Substitutions in a nanobody modelled against serine acetyltransferase

The target was serine acetyltransferase from Paraburkholderia, possibly a single domain of it: MSLWTRAKLCLIDNPRGSMMVGLYRLAHQASVKKRGLSGFNLIWAVPVLLGYKYLTELVLGYEIPAATKIGQGFRIHHGYGIVINKHAIFGKNVDIRHGVTVGCKMLTDGTQGPSPVIEDDVELGANSVIIGGITIGQGAKIGAAAVVTRDVPPRAVMIGNPARQIR

The starting binder was a nanobody of 121 residues: QVQLVETGGGSVQAGDSLTLSCAASERSISDYVMGWYRQVPGKEREPVAALLSEKGYANYADSVEGRFTISRDNAKNTMYLRMSSLKPEDTAVYYCAAREFGGGDDDYAYWGQGTQVTVSS

The two are predicted to dock like this:
């Protein structure tokens, strides 16, 4: 990456996305301790989780449940309108842009089906939709507005609705 | 073509545990995305659990999260569903299922015959 490219990325500072990730990491710790079912942990964890939910959903415009399993290096760019199902699993160094939905299909009886696994180094383009019990392979790039309902091979580049591999 | 046979079903009381097995033949289970479904009479089959990606990430339906555990043993070519804290609502015919990598939820093409699990209160 050239020095000019790095300087431009620094000037396109993403403080809101970085703050959202920080809030998620703190809230995730509270989510883990809540499941420990200690009465002492419940006294402090519940208010933290409620505050996290209201702040991020109502003020910041993110729906990223504290219980979601998200690996290190998660990066949010712009970030408005991100909606993630709590059962989705994210690997390391996943990059996500605004308007992305990562979720499950609703079953015919109204219950939720399984959610996606997003492997390491995946890039999720703006307004993309990833739905179902599927795997997005390591290093894949999901193009803007792509709708993905099938497994994606590692390092594949996907575009369109329904998404298709172009590279 | 992979062939799947479920075993381990039966009648138990609420709160009990039960482990289902899915033995595969003709092909290795490591070549497929493997999962468990269940069907209550008069309703459609619903997914229960799946082993996603080559790393075998377990993913569960909301209704069983925390109570059921999916796993596999590639050497025995067998997948398992350990069901604990069973409820009457878990009463169903349980199916193991397989699909090719590259598909999605609607692409499970290989199914066992099913095994009945009955949970009485």
């Amino acid at each position: 990456m050239s020095l000019w490219t790095r300087a431009k990325l620094c000037l396109i500072d993403n403080p809101r996305g970085s703050m959202m990730v920080g809030l998620y990491r703190l809230a995730h710790q509270a989510s883990v301790k809540k499941r420990g079912l200690s009465g002492f942990n419940l006294i402090w964890a519940v208010p933290v989780l409620l505050g996290y939910k209201y702040l991020t959903e109502l003020v910041l415009g993110y729906e990223i449940p504290a219980a979601t399993k998200i690996g290190q290096g998660f990066r949010i760019h712009h970030g408005y309108g991100i909606v993630i199902n709590k059962h989705a699993i994210f690997g390391k160094n996943v990059d996500i842009r605004h308007g992305v939905t990562v979720g499950c299909k609703m079953l015919t009886d109204g219950t939720q089906g399984p959610s996606p696994v997003i492997e390491d180094d995946v890039e999720l383009g703006a307004n993309s939709v990833i739905i179902g019990g599927i795997t997005i392979g390591q290093g894949a790039k999901i193009g803007a507005a792509a709708v993905v309902t099938r497994d994606v091979p590692p390092r594949a580049v996907m575009i369109g609705n329904p998404a298709r591999q172009i590279r | 073509q992979v062939q799947l046979v479920e075993t381990g079903g039966g009648s138990v009381q609420a709160g009990d545990s039960l482990t289902l097995s899915c033995a595969a033949s003709e092909r290795s289970i490591s070549d497929y995305v493997m999962g468990w479904y269940r069907q209550v009479p008069g309703k459609e089959r619903e997914p229960v659990a799946a082993l996603l990606s080559e790393k075998g990430y377990a993913n569960y339906a909301d209704s069983v999260e925390g109570r059921f555990t999916i796993s596999r043993d590639n050497a025995k070519n067998t997948m398992y569903l350990r069901m604990s804290s069973l409820k009457p609502e878990d009463t169903a015919v349980y199916y193991c299922a397989a699909r090719e990598f590259g598909g999605g939820d609607d692409d499970y093409a290989y199914w066992g015959q099913g095994t009945q699990v009955t949970v009485s209160s």

The site lay in target loops, spanning K86 to I89, K105 to E119, G132 to T135 and T149 to D151. The binder's CDR2 and framework faced mainly the first two stretches, and its CDR3 mainly the last two. All structures and binding outcomes here came from computation, and none was measured. Numbering is sequential along each chain, without an antibody scheme. Residues belong to the binder unless marked as the target's. Each variant was compared with the reference, the best design up to that point.

Variant 1 changed L to W at position 52, G to D at 102 and D to E at 105. L52 had rested on target V117 and G133, the G102 backbone had hydrogen-bonded to target D151, and D105 had bonded to the target G133 backbone. Predicted binding was greatly reduced. No reliable complex emerged, leaving crowding by tryptophan and repulsion between D102 and target D151 as possibilities only.

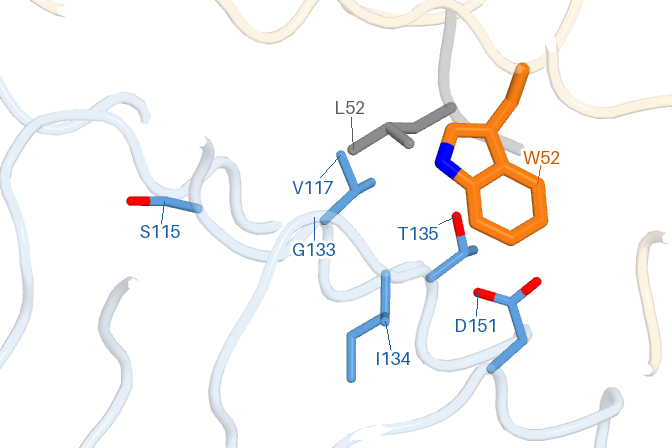
L to W at 52, overlaid on the reference pose near target V117 and G133, with the old side chain gray, the new one orange and target residues blue. Here and below, any dashes link polar atoms that lie close in one sampled model; a bond that most other predictions lack is treated as absent in the text.

Variant 2 changed Y to L at position 57 and F to P at 101. Y57 had lain against target I89 and V117, and F101 against target D151. The pair was predicted to strengthen binding and became the reference. L57 kept only target V117, and P101 hardly reached target D151, while L52 gained target I134. Proline may have stiffened CDR3 usefully, but the two effects were not separated.

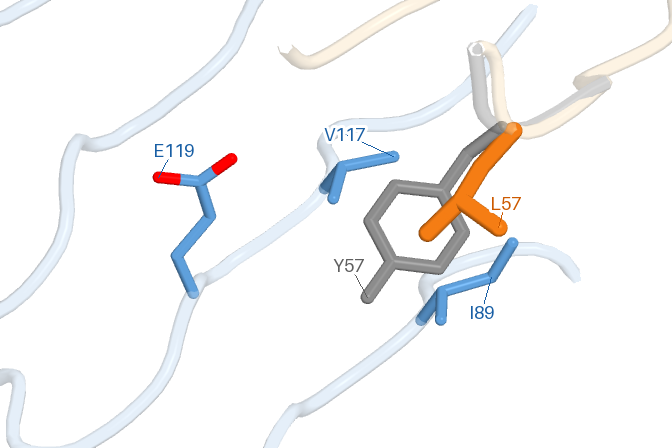
Y to L at 57, with target I89, V117 and E119.

Variant 3 changed V to T at position 33, G to A at 103 and D to N at 105. V33 had grazed target D151, G103 had bonded to it backbone to backbone, and D105 had touched target K105, G132 and G133. A large predicted loss followed, with no dependable binding geometry. The changes were chemically modest, which suggested little tolerance at one or more of these positions.

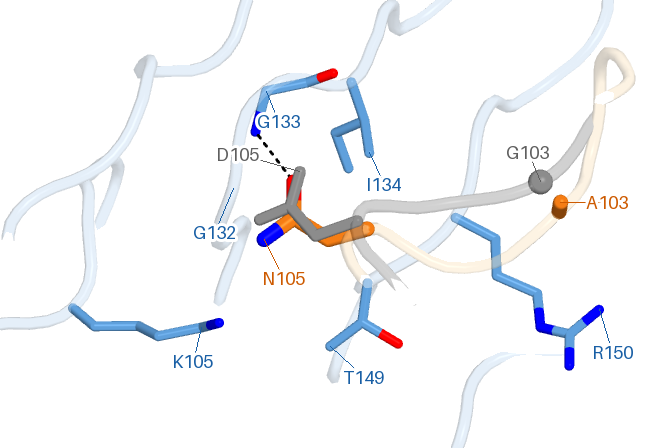
D to N at 105 and G to A at 103, with target K105, G132, G133 and R150.

Variant 4 changed R to Y at position 99, G to Y at 103 and G to L at 104. R99 had formed a salt bridge with target D151 and a hydrogen bond to the target G133 backbone. G103 had also held target D151, and G104 had skimmed target I134, T149 and R150. The variant was predicted to bind much worse and could not be placed with confidence. Either the missing positive charge or the added bulk could have been responsible.

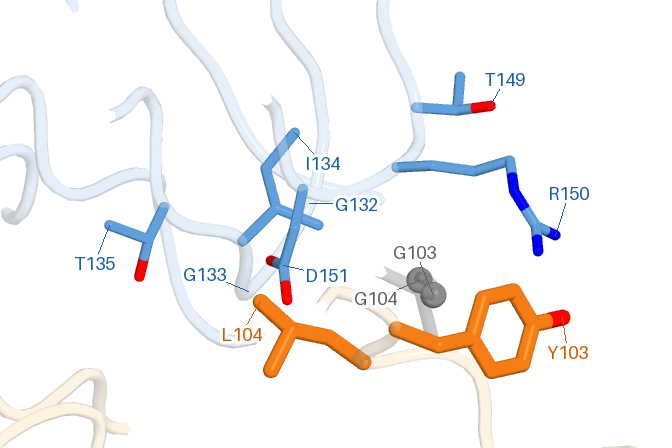
G to Y at 103 and G to L at 104, overlaid on the reference pose near target I134, R150 and D151.

Variant 5 changed N to F at position 59 and G to D at 102. N59 had hydrogen-bonded to the backbone of target H87 and S115, and G102 to target D151. The combination was computed to be strongly unfavorable, and its placement was uncertain. Phenylalanine cannot make asparagine's side-chain hydrogen bonds, but D102 had also been present in variant 1 and was an equally plausible cause.

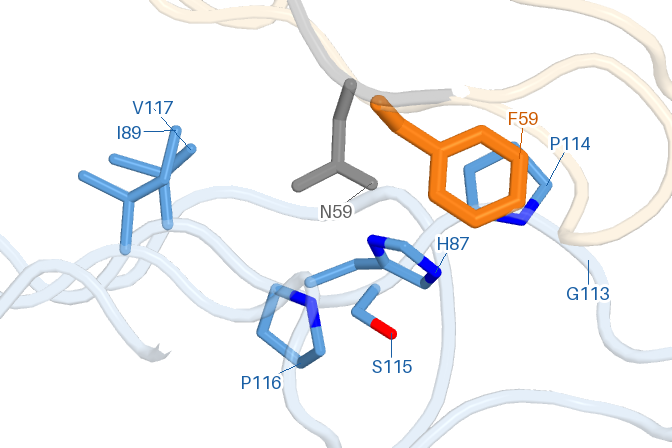
N to F at 59, overlaid on the reference pose near target H87, P114 and S115.

Variant 6 changed L to N at position 52 and G to T at 103. L52 had covered target V117, G133 and I134, while G103 had paired with the target D151 backbone. Predicted binding was reduced. T103 kept that pairing, and N52 hydrogen-bonded to target G133 and T135 but gave up the leucine's packing. Polar bonds may have been a poor exchange for nonpolar contact, although T103 could also have contributed.

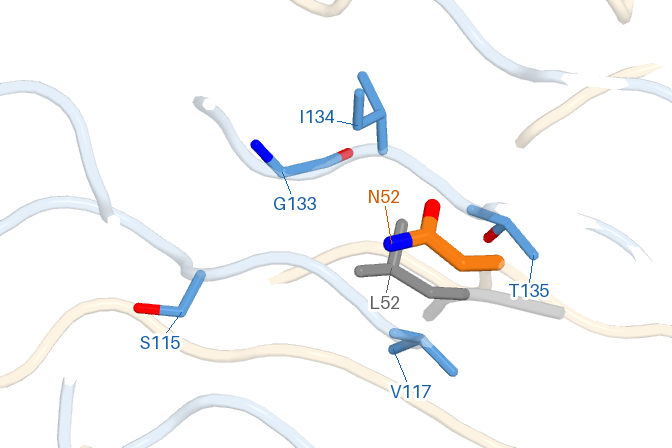
L to N at 52, with target V117, G133, I134 and T135.

Variant 7 changed K to N at position 55, L to F at 57 and G to L at 102. K55 had brushed target D120, L57 had sat on target V117, and G102 had bonded to target D151. Together they were predicted to weaken binding sharply. N55 had no lasting contact, F57 added target I89, and L102 kept its bond and reached target P153. L52 lost target I134, but the contacts did not readily explain so large a drop.

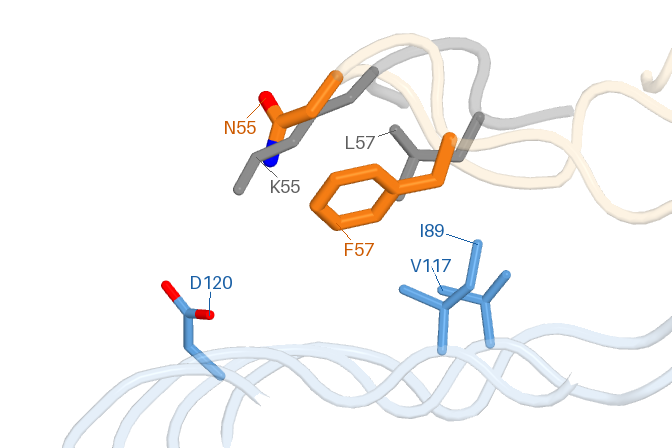
L to F at 57 and K to N at 55, with target I89, V117 and D120.

Variant 8 changed N to M at position 59 and D to F at 105. Both original side chains had hydrogen-bonded to the target backbone, N59 at H87 and S115 and D105 at G133. The result was a large predicted loss. No trustworthy structure was obtained, so the removal of these polar anchors was only a tentative explanation.

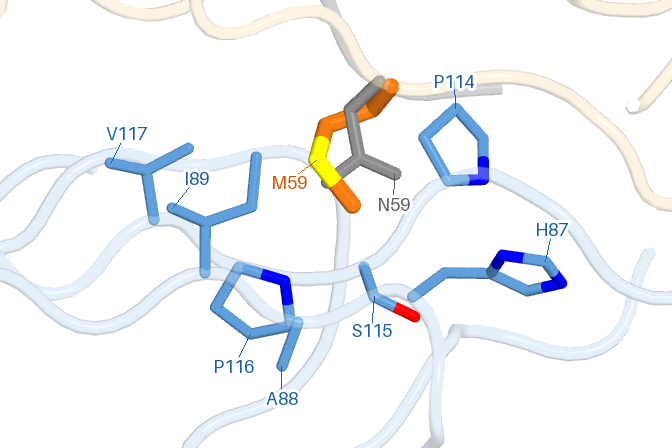
N to M at 59, with target H87, P114 and S115.

Variant 9 changed N to L at position 59 and G to Y at 104. N59 had engaged target H87, P114 and S115, while G104 had lightly touched target I134, T149 and R150. Predicted binding was much reduced, and the arrangement of the complex was unresolved. As in variant 4, a large side chain at 104 may have lacked room, though the effect of L59 was unknown.

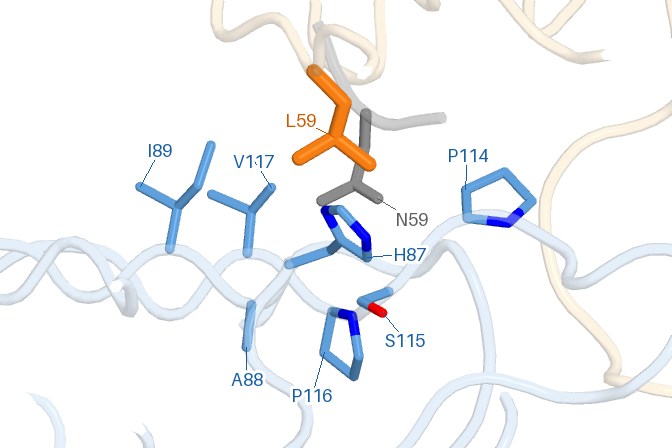
N to L at 59, with target H87, P114 and S115.

Variant 10 changed L to Y at position 57, A to T at 58 and N to W at 59. L57 had contacted target V117, A58 had grazed target I89, and N59 had bonded to the backbone of target H87 and S115. Predicted binding was improved, and all three substitutions were carried forward. Y57 regained target I89, T58 stayed marginal, and W59 lay against target H87, G113 and P114. Its broad ring may have compensated for the lost hydrogen bonds. Asparagine was thus dispensable in this setting, which cast suspicion on the CDR3 substitutions in variants 5, 8 and 9.

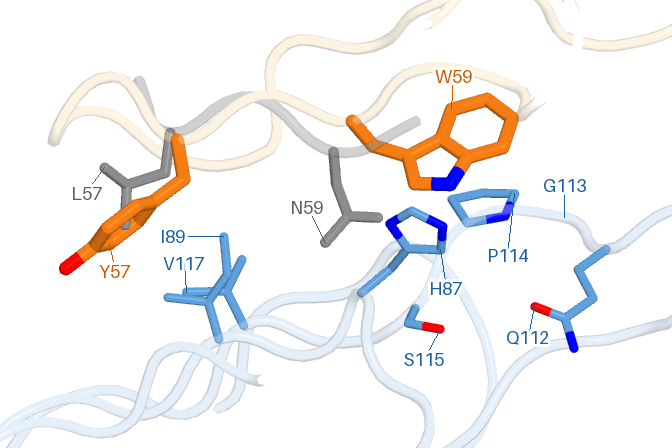
N to W at 59 and L to Y at 57, with target H87, I89, G113, P114 and V117.

Variant 11 changed G to N at position 102 and D to G at 107. G102 had bonded to target D151, and D107 had formed a salt bridge with target R150. This design was predicted to bind far worse. The N102 backbone bonded to target R150 instead, G107 made no stable contact, and D106 lost its salt bridge with target K105. The shifted bond and missing charge pairs suggested a disturbed CDR3.

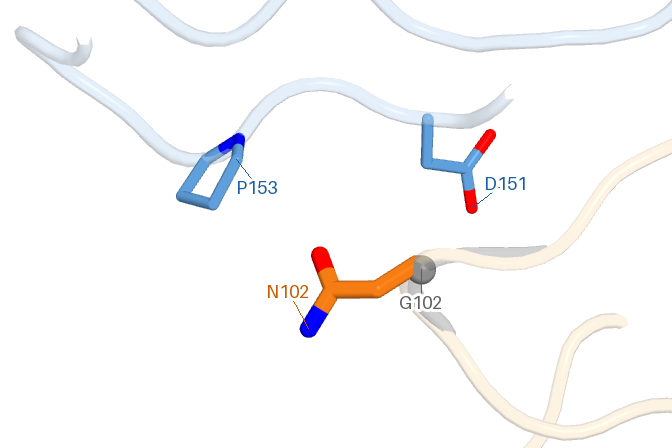
G to N at 102, with target D151 and P153.

Variant 12 changed V to F at position 33 and G to M at 102. V33 had only just reached target D151, the hydrogen-bond partner of G102. The substitutions were computed to be highly unfavorable. Yet F33 met target T135, M102 kept the bond and added target P153, and D105 gained a salt bridge with target K105. These contacts did not account for the outcome; strain from replacing glycine was one possibility.

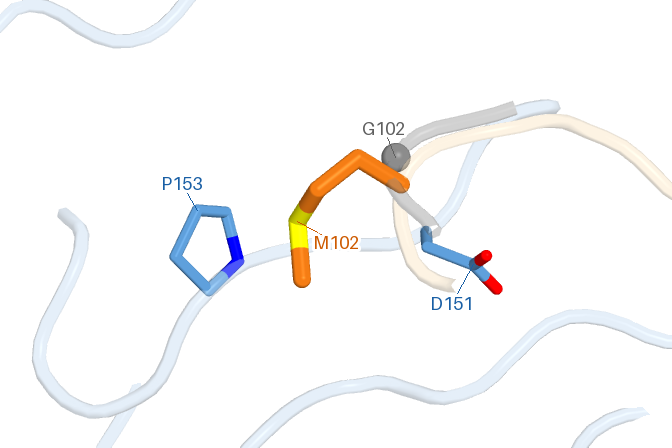
G to M at 102, with target D151 and P153.

Variant 13 changed D to K at position 31 and D to T at 107. D31 had made no persistent target contact, whereas D107 had paired with target R150. There was a predicted gain, and this variant became the reference. K31 remained out of contact and T107 only brushed target R150, but D106 switched its salt bridge from target K105 to R150. One acid may have sufficed for that arginine, or the higher net charge may have helped.

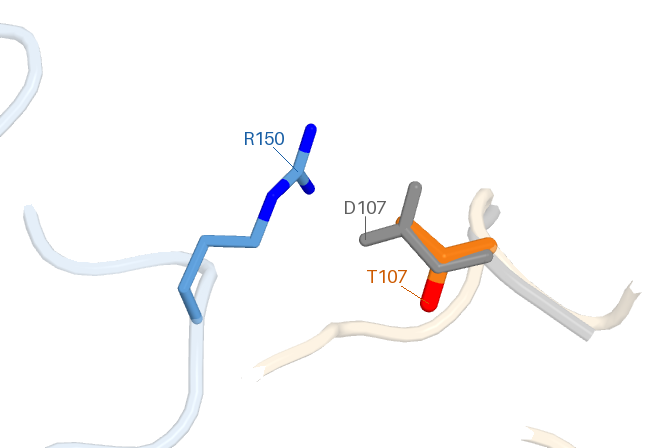
D to T at 107, with target R150.

Variant 14 changed G to L at position 103 and T to V at 107. G103 had bonded to the target D151 backbone, and T107 had lain at the edge of target R150. Predicted binding was severely reduced. L103 retained the bond, V107 lost contact, and D106 returned from target R150 to K105. The loop may have needed glycine's backbone freedom, although valine's lack of a hydroxyl could also have mattered.

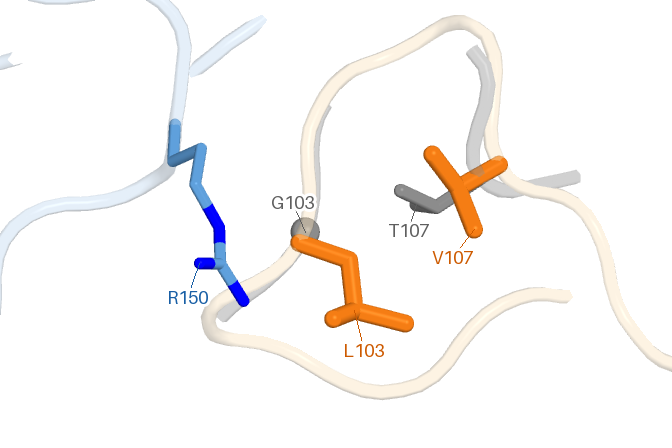
G to L at 103 and T to V at 107, with target R150.

Variant 15 changed V to K at position 33, Y to Q at 57 and G to A at 102. V33 had grazed target D151, Y57 had covered target I89 and V117, and G102 had bonded to target D151. The set was predicted to weaken binding greatly and gave no credible complex. Glutamine was probably ill suited to the nonpolar patch, but the other substitutions clouded that reading.

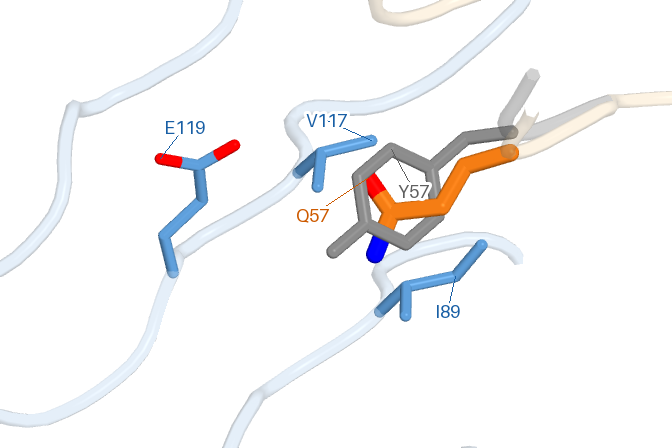
Y to Q at 57, with target I89, V117 and E119.

Variant 16 changed S to Q at position 53 and D to F at 105. S53 had lightly touched target T135, while D105 had rested on target G132 and bonded to the target G133 backbone. A large predicted loss resulted. Q53 bonded to target E119, and F105 spread over target K105, I131 to G133 and T149. However, the bond to target G133 disappeared and D106 left target R150, suggesting that wider packing could not replace these polar interactions.

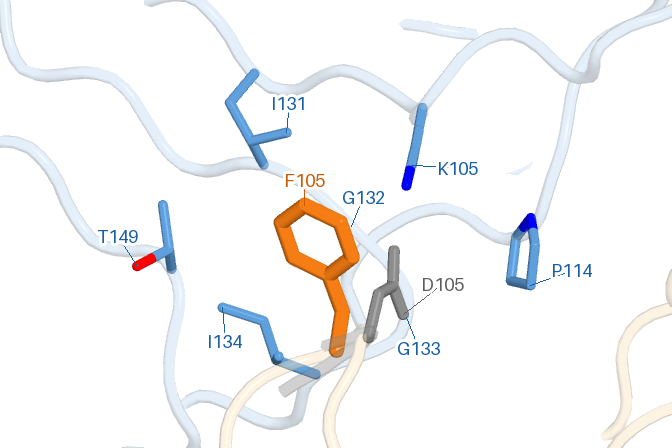
D to F at 105, with target K105, I131, G132, G133 and T149.

Variant 17 changed Y to P at position 57 and G to N at 102, where the old residues had contacted target I89 and V117, and target D151, respectively. It was predicted to bind much worse. Both new residues kept those partners, but K55 lost a salt bridge with target E119, W59 left target H87, and E46 replaced E44 at target T108. Proline may have distorted CDR2, although N102 had also accompanied the predicted loss in variant 11.

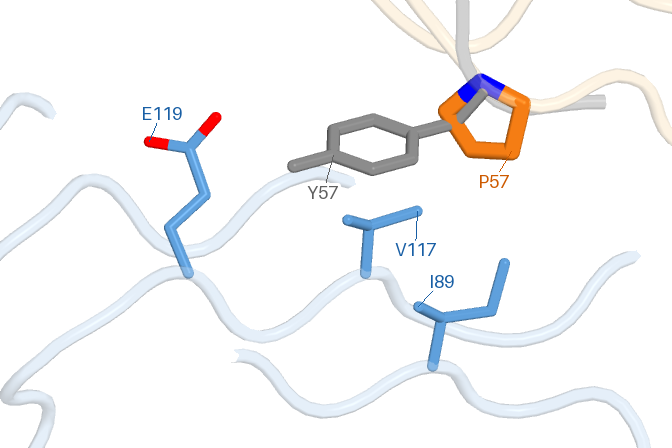
Y to P at 57, with target I89, V117 and E119.

Variant 18 changed Y to V at position 57, P to V at 101 and T to S at 107. Y57 had spanned target I89 and V117, while P101 and T107 had grazed target D151 and R150, respectively. Predicted binding was reduced. V57 reached only target V117, V101 stayed peripheral, S107 lost contact, and D62 lost its bonds to target K86 and H87. Losing target I89 was unlikely to be the whole reason, since variant 2 had tolerated that.

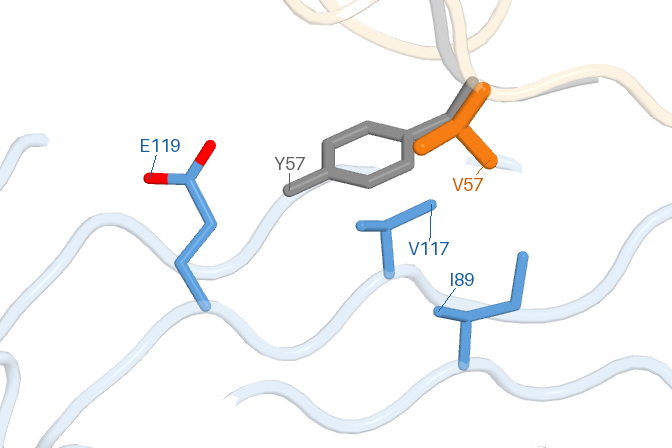
Y to V at 57, with target I89, V117 and E119.

The best design overall was variant 13, which was predicted to bind far better than the starting nanobody and had a confidently modelled interface. It carried K31, T58, W59, P101 and T107, with the original tyrosine restored at 57.

Its sequence was: QVQLVETGGGSVQAGDSLTLSCAASERSISKYVMGWYRQVPGKEREPVAALLSEKGYTWYADSVEGRFTISRDNAKNTMYLRMSSLKPEDTAVYYCAAREPGGGDDTYAYWGQGTQVTVSS

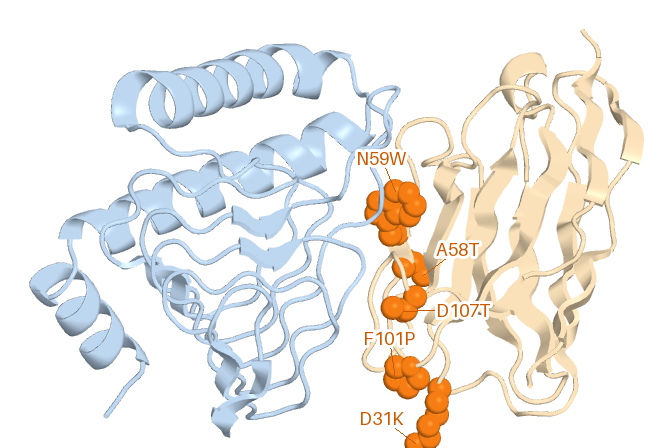
The final complex, with the target pale blue, the binder pale orange and side chains that differ from the start as orange spheres.

The predictions favored nonpolar and aromatic side chains in CDR2: leucine at 52 on target P114, V117 and G133, tyrosine at 57 on target I89 and V117, and tryptophan at 59 on target H87, G113 and P114. Polar residues bordered this surface, with E44 bonding to target T108, K55 pairing with target E119, and D62 engaging target K86 and H87.

In CDR3, the favored arrangement had arginine at 99 for target D151, aspartate at 105 for the target G133 backbone and aspartate at 106 for target R150. Glycines filled 102 to 104, the first two bonding to target D151 through their backbones, while proline at 101 and threonine at 107 were accommodated. Because substitutions always came in groups, these preferences remained inferences. The clearest thing to avoid was altering positions 102 to 105: every variant that did so was predicted to bind worse, even when it added contacts.